# Substitutions in a nanobody against a glycosyl transferase family 28 protein

The target was a glycosyl transferase family 28 C-terminal domain-containing protein from Rhodobacterales.

Target sequence: MIFATVGTQLPFDRLTRALAGLAPELGEKIVAQVGAFGADQDGLDCRRQLTPAEFEELFTAARVVVAHAGIGTMLSARRWGKPLVVVPRRYALGEHRNDHQVATARQIAEIPGLYVAWKTDELGPLLRHHNLIPASETETPSRAVLVARLRAFVEE

Starting nanobody, numbered sequentially: EVQVVESGGGLVQPGGSLRLSCAASGFTLSFSKVAMGWYRQAPGNQHERVAIITNGGFTIYPDSVKGRFTISRDNAKNTGYLQMNSLKSEDTAVYYCATAEVFGFYLISQYWGQGTQVTVSS

Backbone model:
Amino acid sequence: MIFATVGTQLPFDRLTRALAGLAPELGEKIVAQVGAFGADQDGLDCRRQLTPAEFEELFTAARVVVAHAGIGTMLSARRWGKPLVVVPRRYALGEHRNDHQVATARQIAEIPGLYVAWKTDELGPLLRHHNLIPASETETPSRAVLVARLRAFVEE
Amino acid sequence: EVQVVESGGGLVQPGGSLRLSCAASGFTLSFSKVAMGWYRQAPGNQHERVAIITNGGFTIYPDSVKGRFTISRDNAKNTGYLQMNSLKSEDTAVYYCATAEVFGFYLISQYWGQGTQVTVSS
């Protein structure tokens, strides 16, 4: 199964709608945390409230995780060894207060196990791959560089 | 217990203004950790999201109300507001305040108020 998460407060209906459109073609169950204010999408198993145990269970059971370009999700993918595909939120689309997620996505684009879909039409090709590299905590210099870059960048 | 109470609804002429209030209390966390939204529902229609304000103060509006409606918050008063200007007959609905108490990745609670009626009629 695919686990998708957009965080808790900000809707990301562009991402969840794109995933709903892909679900029939992929033939794979998609469980999506749509957040407090996100729209339900036909074809997804939409969740609003997840306990910490449920979140971990879905995340660790996933073949691949799809998310917004947030630091917490990237760290979770490294911790639990999951391939992560991110779509950055866009200021011009009213999805975020700025384009910090676009710049975050640029910083992580070459890190093994972290994949960027700059547009939602790039999701299909990425999600059809069965051999995506999982993210990893064991690469200490890369981890330290990633954490330092993301922390310095997301300072608000 | 958590309480969410809307006020400020009423009858107004087209082009007029109203300010809705959302008084909220009883959360586990500080109100500054609570995100807020306004939804509306006209008879026979689904709920429409008309404004969100995050716990950090970022706001989102759909095109149907952008430029006319403004969501704001006063954390000292545990209160959110929806300023509605240039009202149209299409804005006639019951308006609901929604709250979301957030901790990290987790949505701890979500509550709705009872609604306040807004009627735009000449």

All structures and binding outcomes were computed rather than measured.

## N55T+L107V

In the starting binder, N55 in CDR2 hydrogen-bonded to target Q9, and L107 in CDR3 lay against target A36, R48 and Q49. With N55T+L107V, predicted binding went up, and this candidate became the current lead. T55 kept the hydrogen bonds and added packing against Q9, while V107 exchanged R48 for target T8. Short, branched side chains may fit these loops more closely, though neither substitution was tested alone.

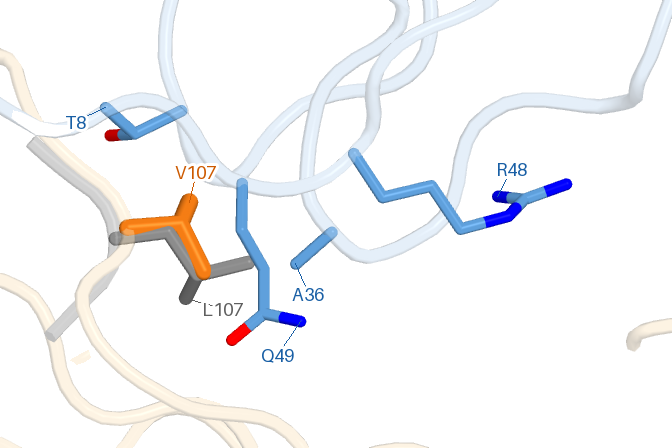
L107V beside target T8, A36, R48 and Q49, with the old side chain gray, the new one orange and target residues blue. The close-ups each come from a single predicted structure, whose polar contacts are dashed; only those that persist from model to model count as bonds in the text.

## G37D+I108Y

Binder G37 and I108 only grazed target F37 and Q49, respectively. Versus the current lead, G37D+I108Y was predicted to bind worse. D37 met F37, but binder Y39 lost that ring and binder R49 lost its salt bridge to target D13. Y108 remained peripheral. A carboxylate beside the aromatic ring may have disturbed the framework contacts.

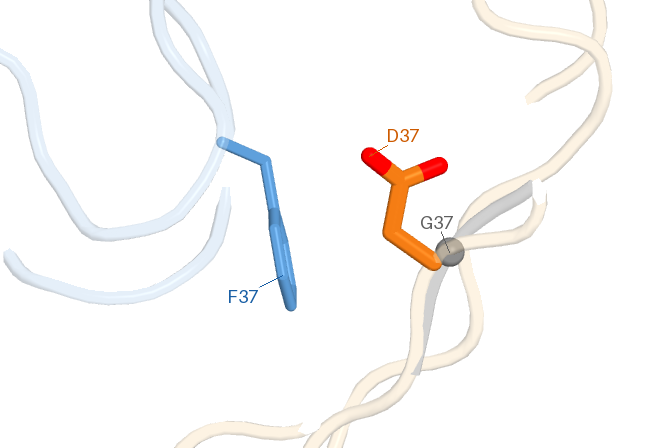
G37D beside target F37.

## T54H+A100S

Binder T54 rested against target Q9 and L10, while A100 brushed target A36 and F37. The T54H+A100S candidate was a far weaker predicted binder than the current lead. Both positions kept their partners; binder I108 gained a backbone hydrogen bond to target Q49, and binder Q110 lost its packing against A36. These changes do not explain so large a loss.

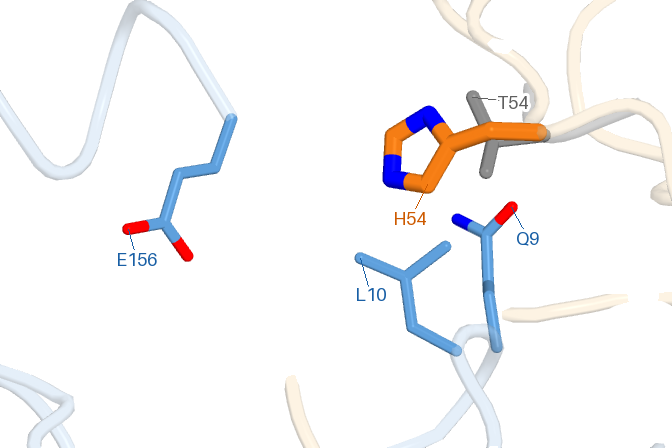
T54H beside target Q9 and L10.

## I60H+Y106L

Binder I60 touched target L10, and Y106 covered target T51, P52 and F55. With I60H+Y106L, the modelled complex seemed more loosely bound. H60 gave up L10 for a hydrogen bond to the backbone of target G94, and L106 exchanged T51 for target L50. Losing either nonpolar packing at 60 or the ring at 106 could be responsible.

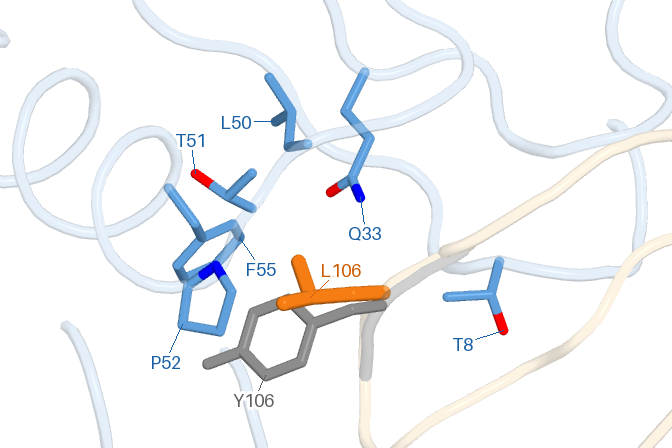
Y106L beside target L50, T51, P52 and F55.

## G57V+V102I

Binder G57 had no consistent target contact, whereas V102 sat against target T8 and Q9. Predicted binding held steady with G57V+V102I, and the pair was not retained. The contacts were unchanged, suggesting that the added carbons found no useful surface.

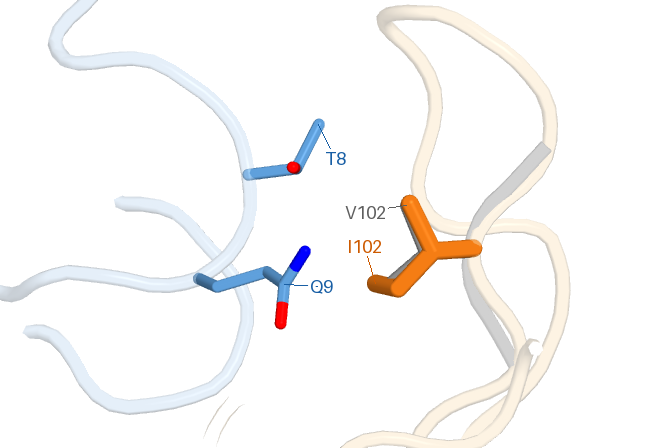
V102I beside target T8 and Q9.

## T55H+V107W

Binder T55 hydrogen-bonded to target Q9, and V107 nestled among target T8, A36 and Q49. T55H+V107W gave a worse predicted binder. H55 preserved the Q9 contacts, but W107 moved to target P52, leaving T8 and A36 to binder I108. The indole was probably too large for the valine's site.

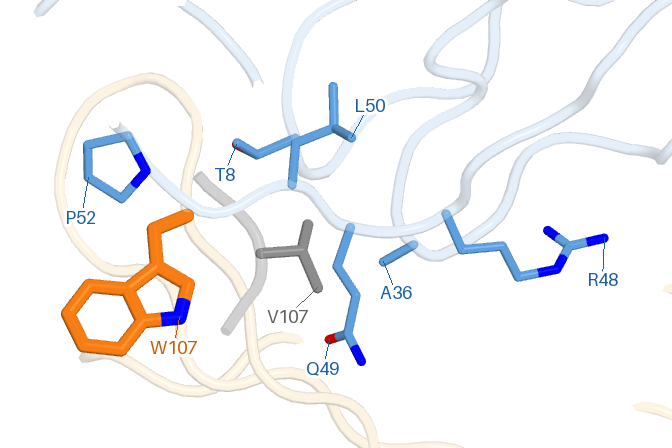
V107W with target T8, A36, Q49 and P52.

## Q110I

Binder Q110, in CDR3, touched target A36 and Q49 and hydrogen-bonded to both. Predicted binding rose with Q110I, which was carried forward. I110 lost those bonds but packed against target A36, R48 and Q49. Binder A100 also regained target F37, and the backbone of binder I108 bonded to Q49. Isoleucine probably suits the surface formed by the alanine and the aliphatic parts of R48 and Q49.

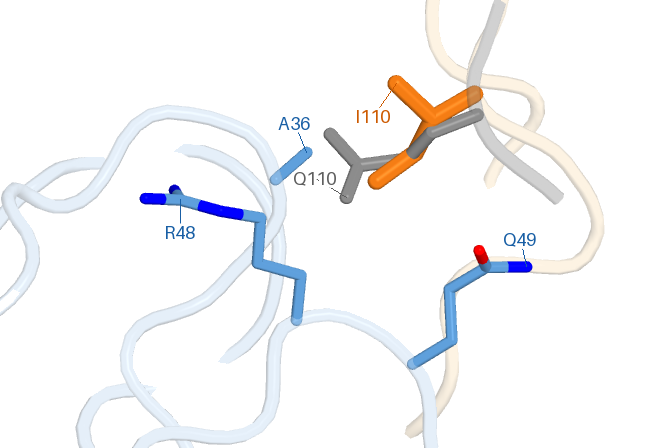
Q110I beside target A36, R48 and Q49.

## F105N+S109Y

Binder F105 touched target G72 and bonded through its backbone to target Q33, while S109 skimmed target Q49. Relative to the current lead, F105N+S109Y was expected to bind worse. N105 kept the hydrogen bond but lost G72, Y109 gained nothing, and binder A100 left target F37. Reduced packing may account for the decline, although either substitution could have caused it.

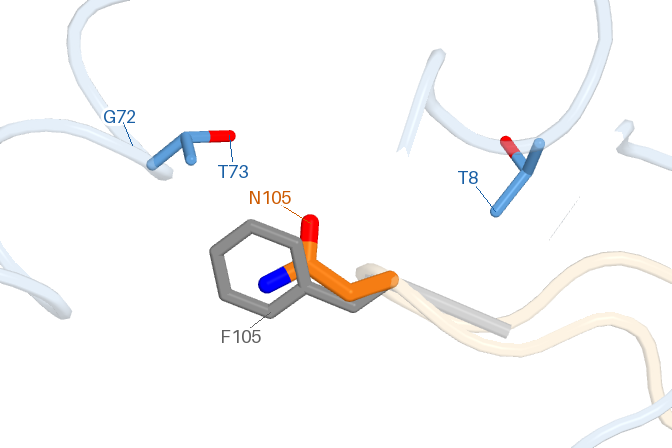
F105N with target T8, G72 and T73.

## Y106F

In the current lead, binder Y106 lay against target P52. The Y106F candidate was essentially no different in predicted binding and was set aside. F106 touched target T51 and P52, suggesting that the hydroxyl was dispensable.

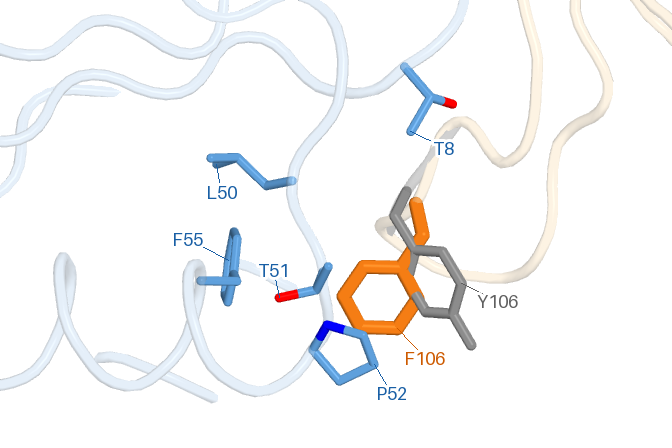
Y106F beside target T51, P52 and F55.

## I60T+V107Y

Binder I60 contacted target L10, and V107 contacted target T8, A36 and Q49. With I60T+V107Y, the predicted complex appeared looser. T60 scarcely reached L10, while Y107 shifted to target L50, T51 and P52. Binder F105 and I108 lost their backbone hydrogen bonds to the target, though Y106 gained one. As with tryptophan, a large ring seems to have displaced CDR3.

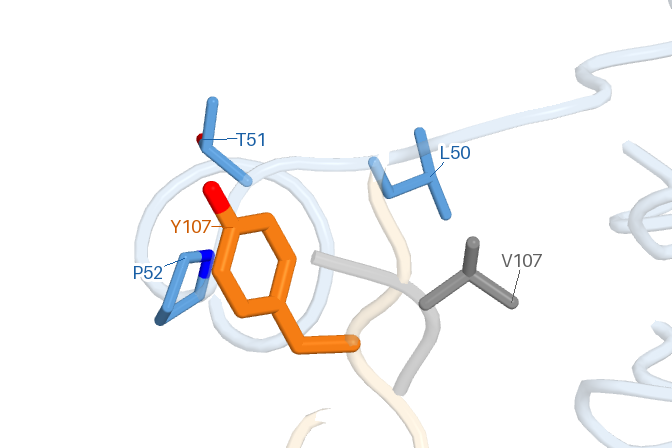
V107Y beside target L50, T51 and P52, with the old binder superimposed on the new pose.

## M36I+F105G

Binder M36, in CDR1, made marginal contact with target F37, while F105 engaged target Q33 and G72. Computed binding improved with M36I+F105G, making this candidate the current lead. I36 remained marginal, and G105 lost both contacts, only brushing target T8. The contacts do not explain the gain; glycine may have relaxed the loop, or isoleucine may have altered packing within the nanobody.

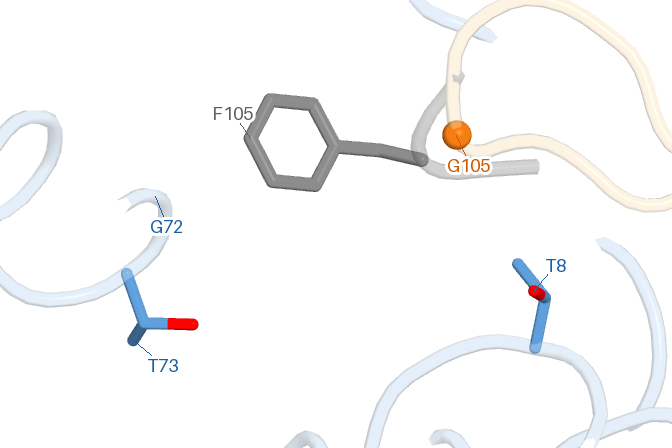
F105G with target T8, G72 and T73.

## V107Q+I108N

Binder V107 sat among target T8, A36 and Q49, and the I108 backbone bonded to Q49. V107Q+I108N produced a much worse predicted binder. Q107 moved to target P52, N108 bonded to the T8 backbone instead of Q49, and binder Y106 lost target T51 and P52. The polar pair apparently could not hold the loop in place.

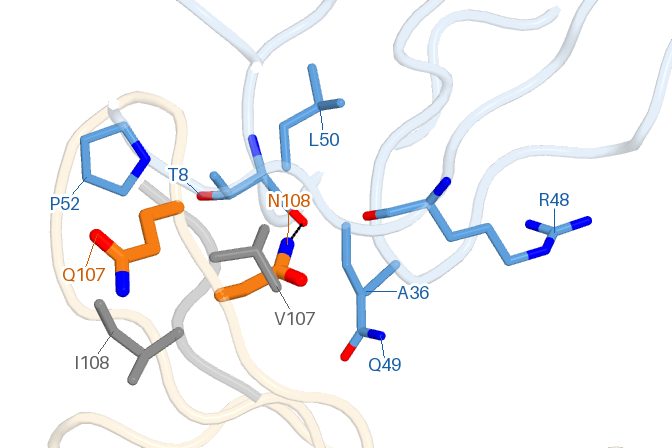
V107Q+I108N with target T8, A36, Q49 and P52, the old binder superimposed on the new pose.

## T28P+Y106F

Binder T28, in CDR1, had no stable target contact, while Y106 now covered target T51, P52 and F55. Predicted binding stayed about level with T28P+Y106F, and neither was kept. P28 remained off the interface and F106 preserved the packing, again implying little role for the hydroxyl.

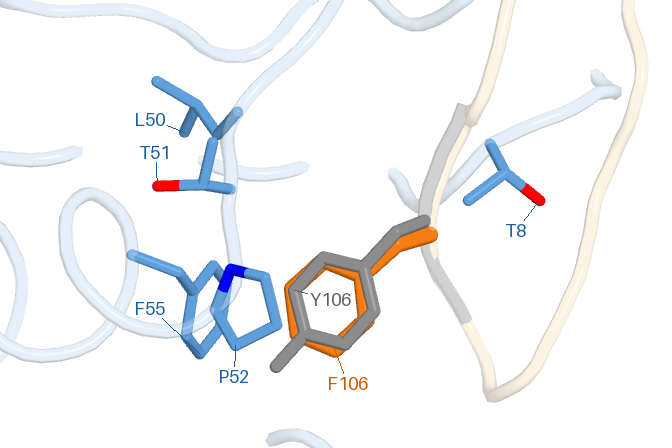
Y106F beside target T51, P52 and F55.

## I108F+I110Q

The backbone of binder I108 bonded to target Q49, and I110 lay across target A36, R48 and Q49. Against the current lead, I108F+I110Q was predicted to bind far worse. F108 kept its bond. Q110 recovered a hydrogen bond to the A36 backbone but lost Q49, and binder A100 lost target F37. This agrees with a preference for isoleucine at 110, although F108 may have contributed.

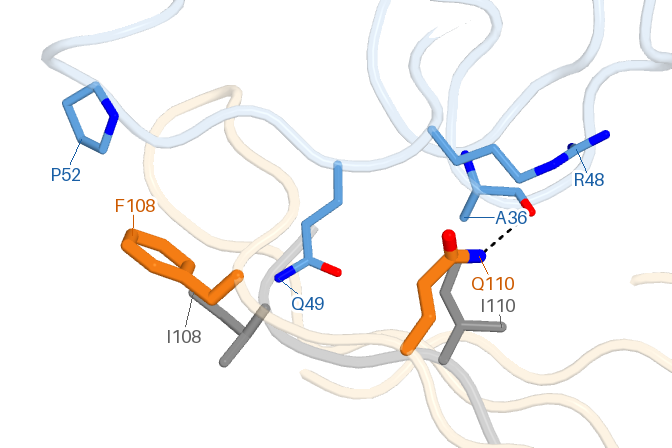
I108F+I110Q with target A36, R48, Q49 and P52.

## G37N+V102Y

Binder G37 lightly touched target F37, and V102 met target T8 and Q9. The G37N+V102Y candidate was modelled as a weaker binder than the current lead. N37 contacted F37 while binder Y39 lost it, as had happened with aspartate. Y102 and binder V107 both lost T8, and binder A35 lost Q9. Added bulk at either position may have crowded its neighbours.

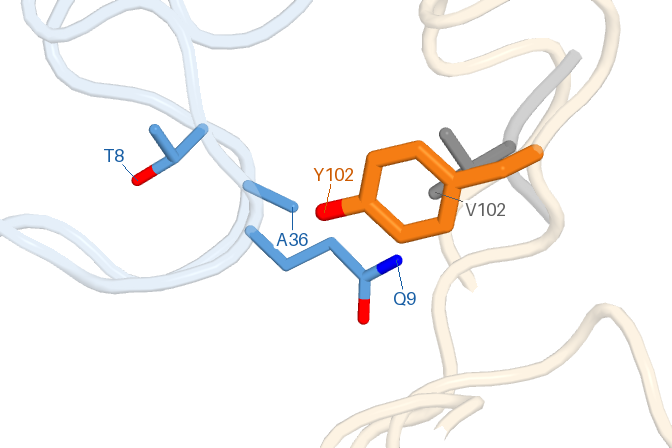
V102Y with target T8, Q9 and A36.

## I110T

Binder I110 packed against target A36, R48 and Q49. With I110T, the computed complex seemed less tightly bound. T110 hydrogen-bonded to Q49 but no longer reached A36 or R48, and binder A100 again lost target F37. This single substitution suggests that hydrogen bonds here do not compensate for lost nonpolar coverage.

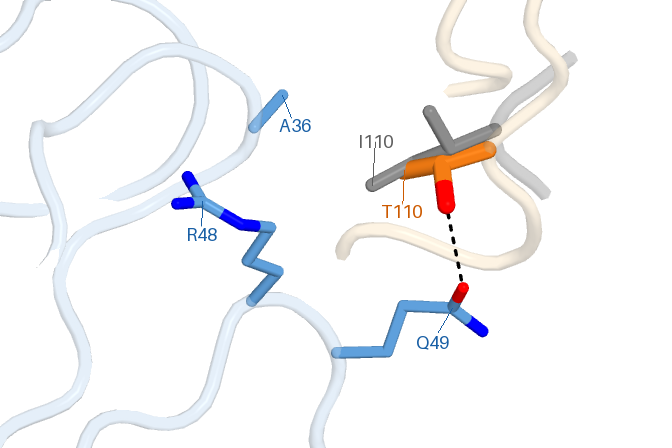
I110T with target A36, R48 and Q49.

## F58L+I60L

In CDR2, binder F58 spanned target L10, H96 and R97, while I60 now only grazed target L10, P11 and G94. Predicted binding worsened with F58L+I60L. L60 packed against target L10 and E95, but L58 lost H96 and binder A100 lost target F37. Leucine may cover this patch less well than a flat ring, though its effect was not isolated.

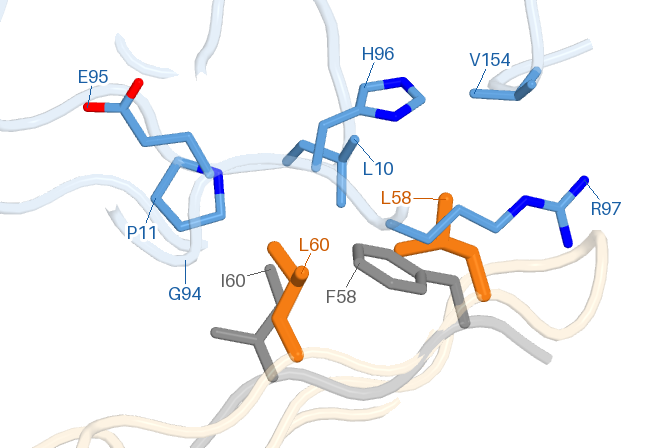
F58L+I60L with target L10, E95, H96 and R97.

## G37K+V107H

Binder G37 lay at the edge of target F37, and V107 touched target T8, A36 and Q49. G37K+V107H yielded a far worse predicted binder. The nanobody could not be placed reliably, so no new contacts could be assigned. Crowding is plausible, since earlier candidates enlarging either residue also fared worse.

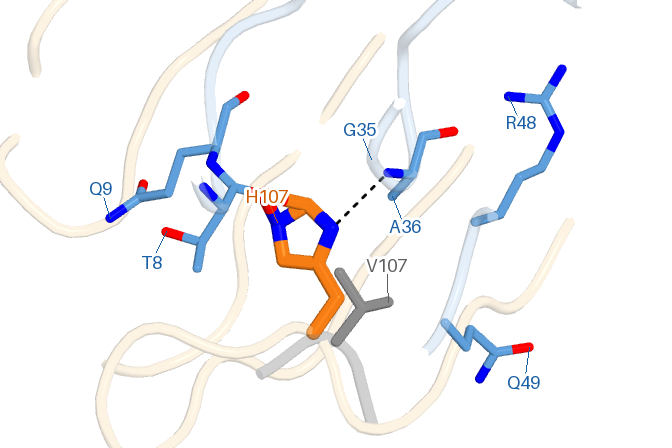
V107H with target T8, A36 and Q49.

## Preferences of the target

The best design combined M36I+N55T+F105G+L107V+Q110I. It was predicted to bind far better than the starting nanobody, with a confidently modelled interface.

Final sequence: EVQVVESGGGLVQPGGSLRLSCAASGFTLSFSKVAIGWYRQAPGNQHERVAIITTGGFTIYPDSVKGRFTISRDNAKNTGYLQMNSLKSEDTAVYYCATAEVFGGYVISIYWGQGTQVTVSS

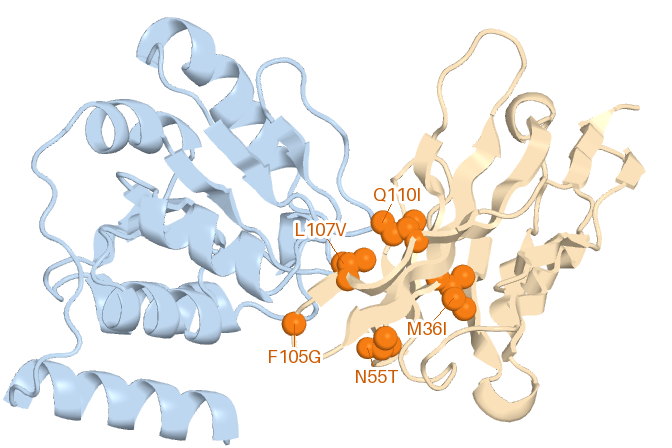
The final complex, with the target pale blue, the binder pale orange and side chains differing from the start as orange spheres.

In this model, binder A35, Y39, I52 and A100 surrounded target F37, and binder R49 paired with target D13. Binder T54, T55, F58 and V102 followed the target loop from T8 to L10. Binder V107, I110 and the I108 backbone converged on target Q49.

The clearest preference in the predictions was for isoleucine over polar glutamine or threonine at binder position 110. Either tyrosine or phenylalanine served at 106. On the less direct evidence of paired substitutions, the predictions favored a compact nonpolar residue at 107, threonines at 54 and 55, an aromatic ring at 58, and I36 together with G105. They disfavored charged or polar side chains replacing binder G37, bulky or polar residues at 107, and a large ring at 102.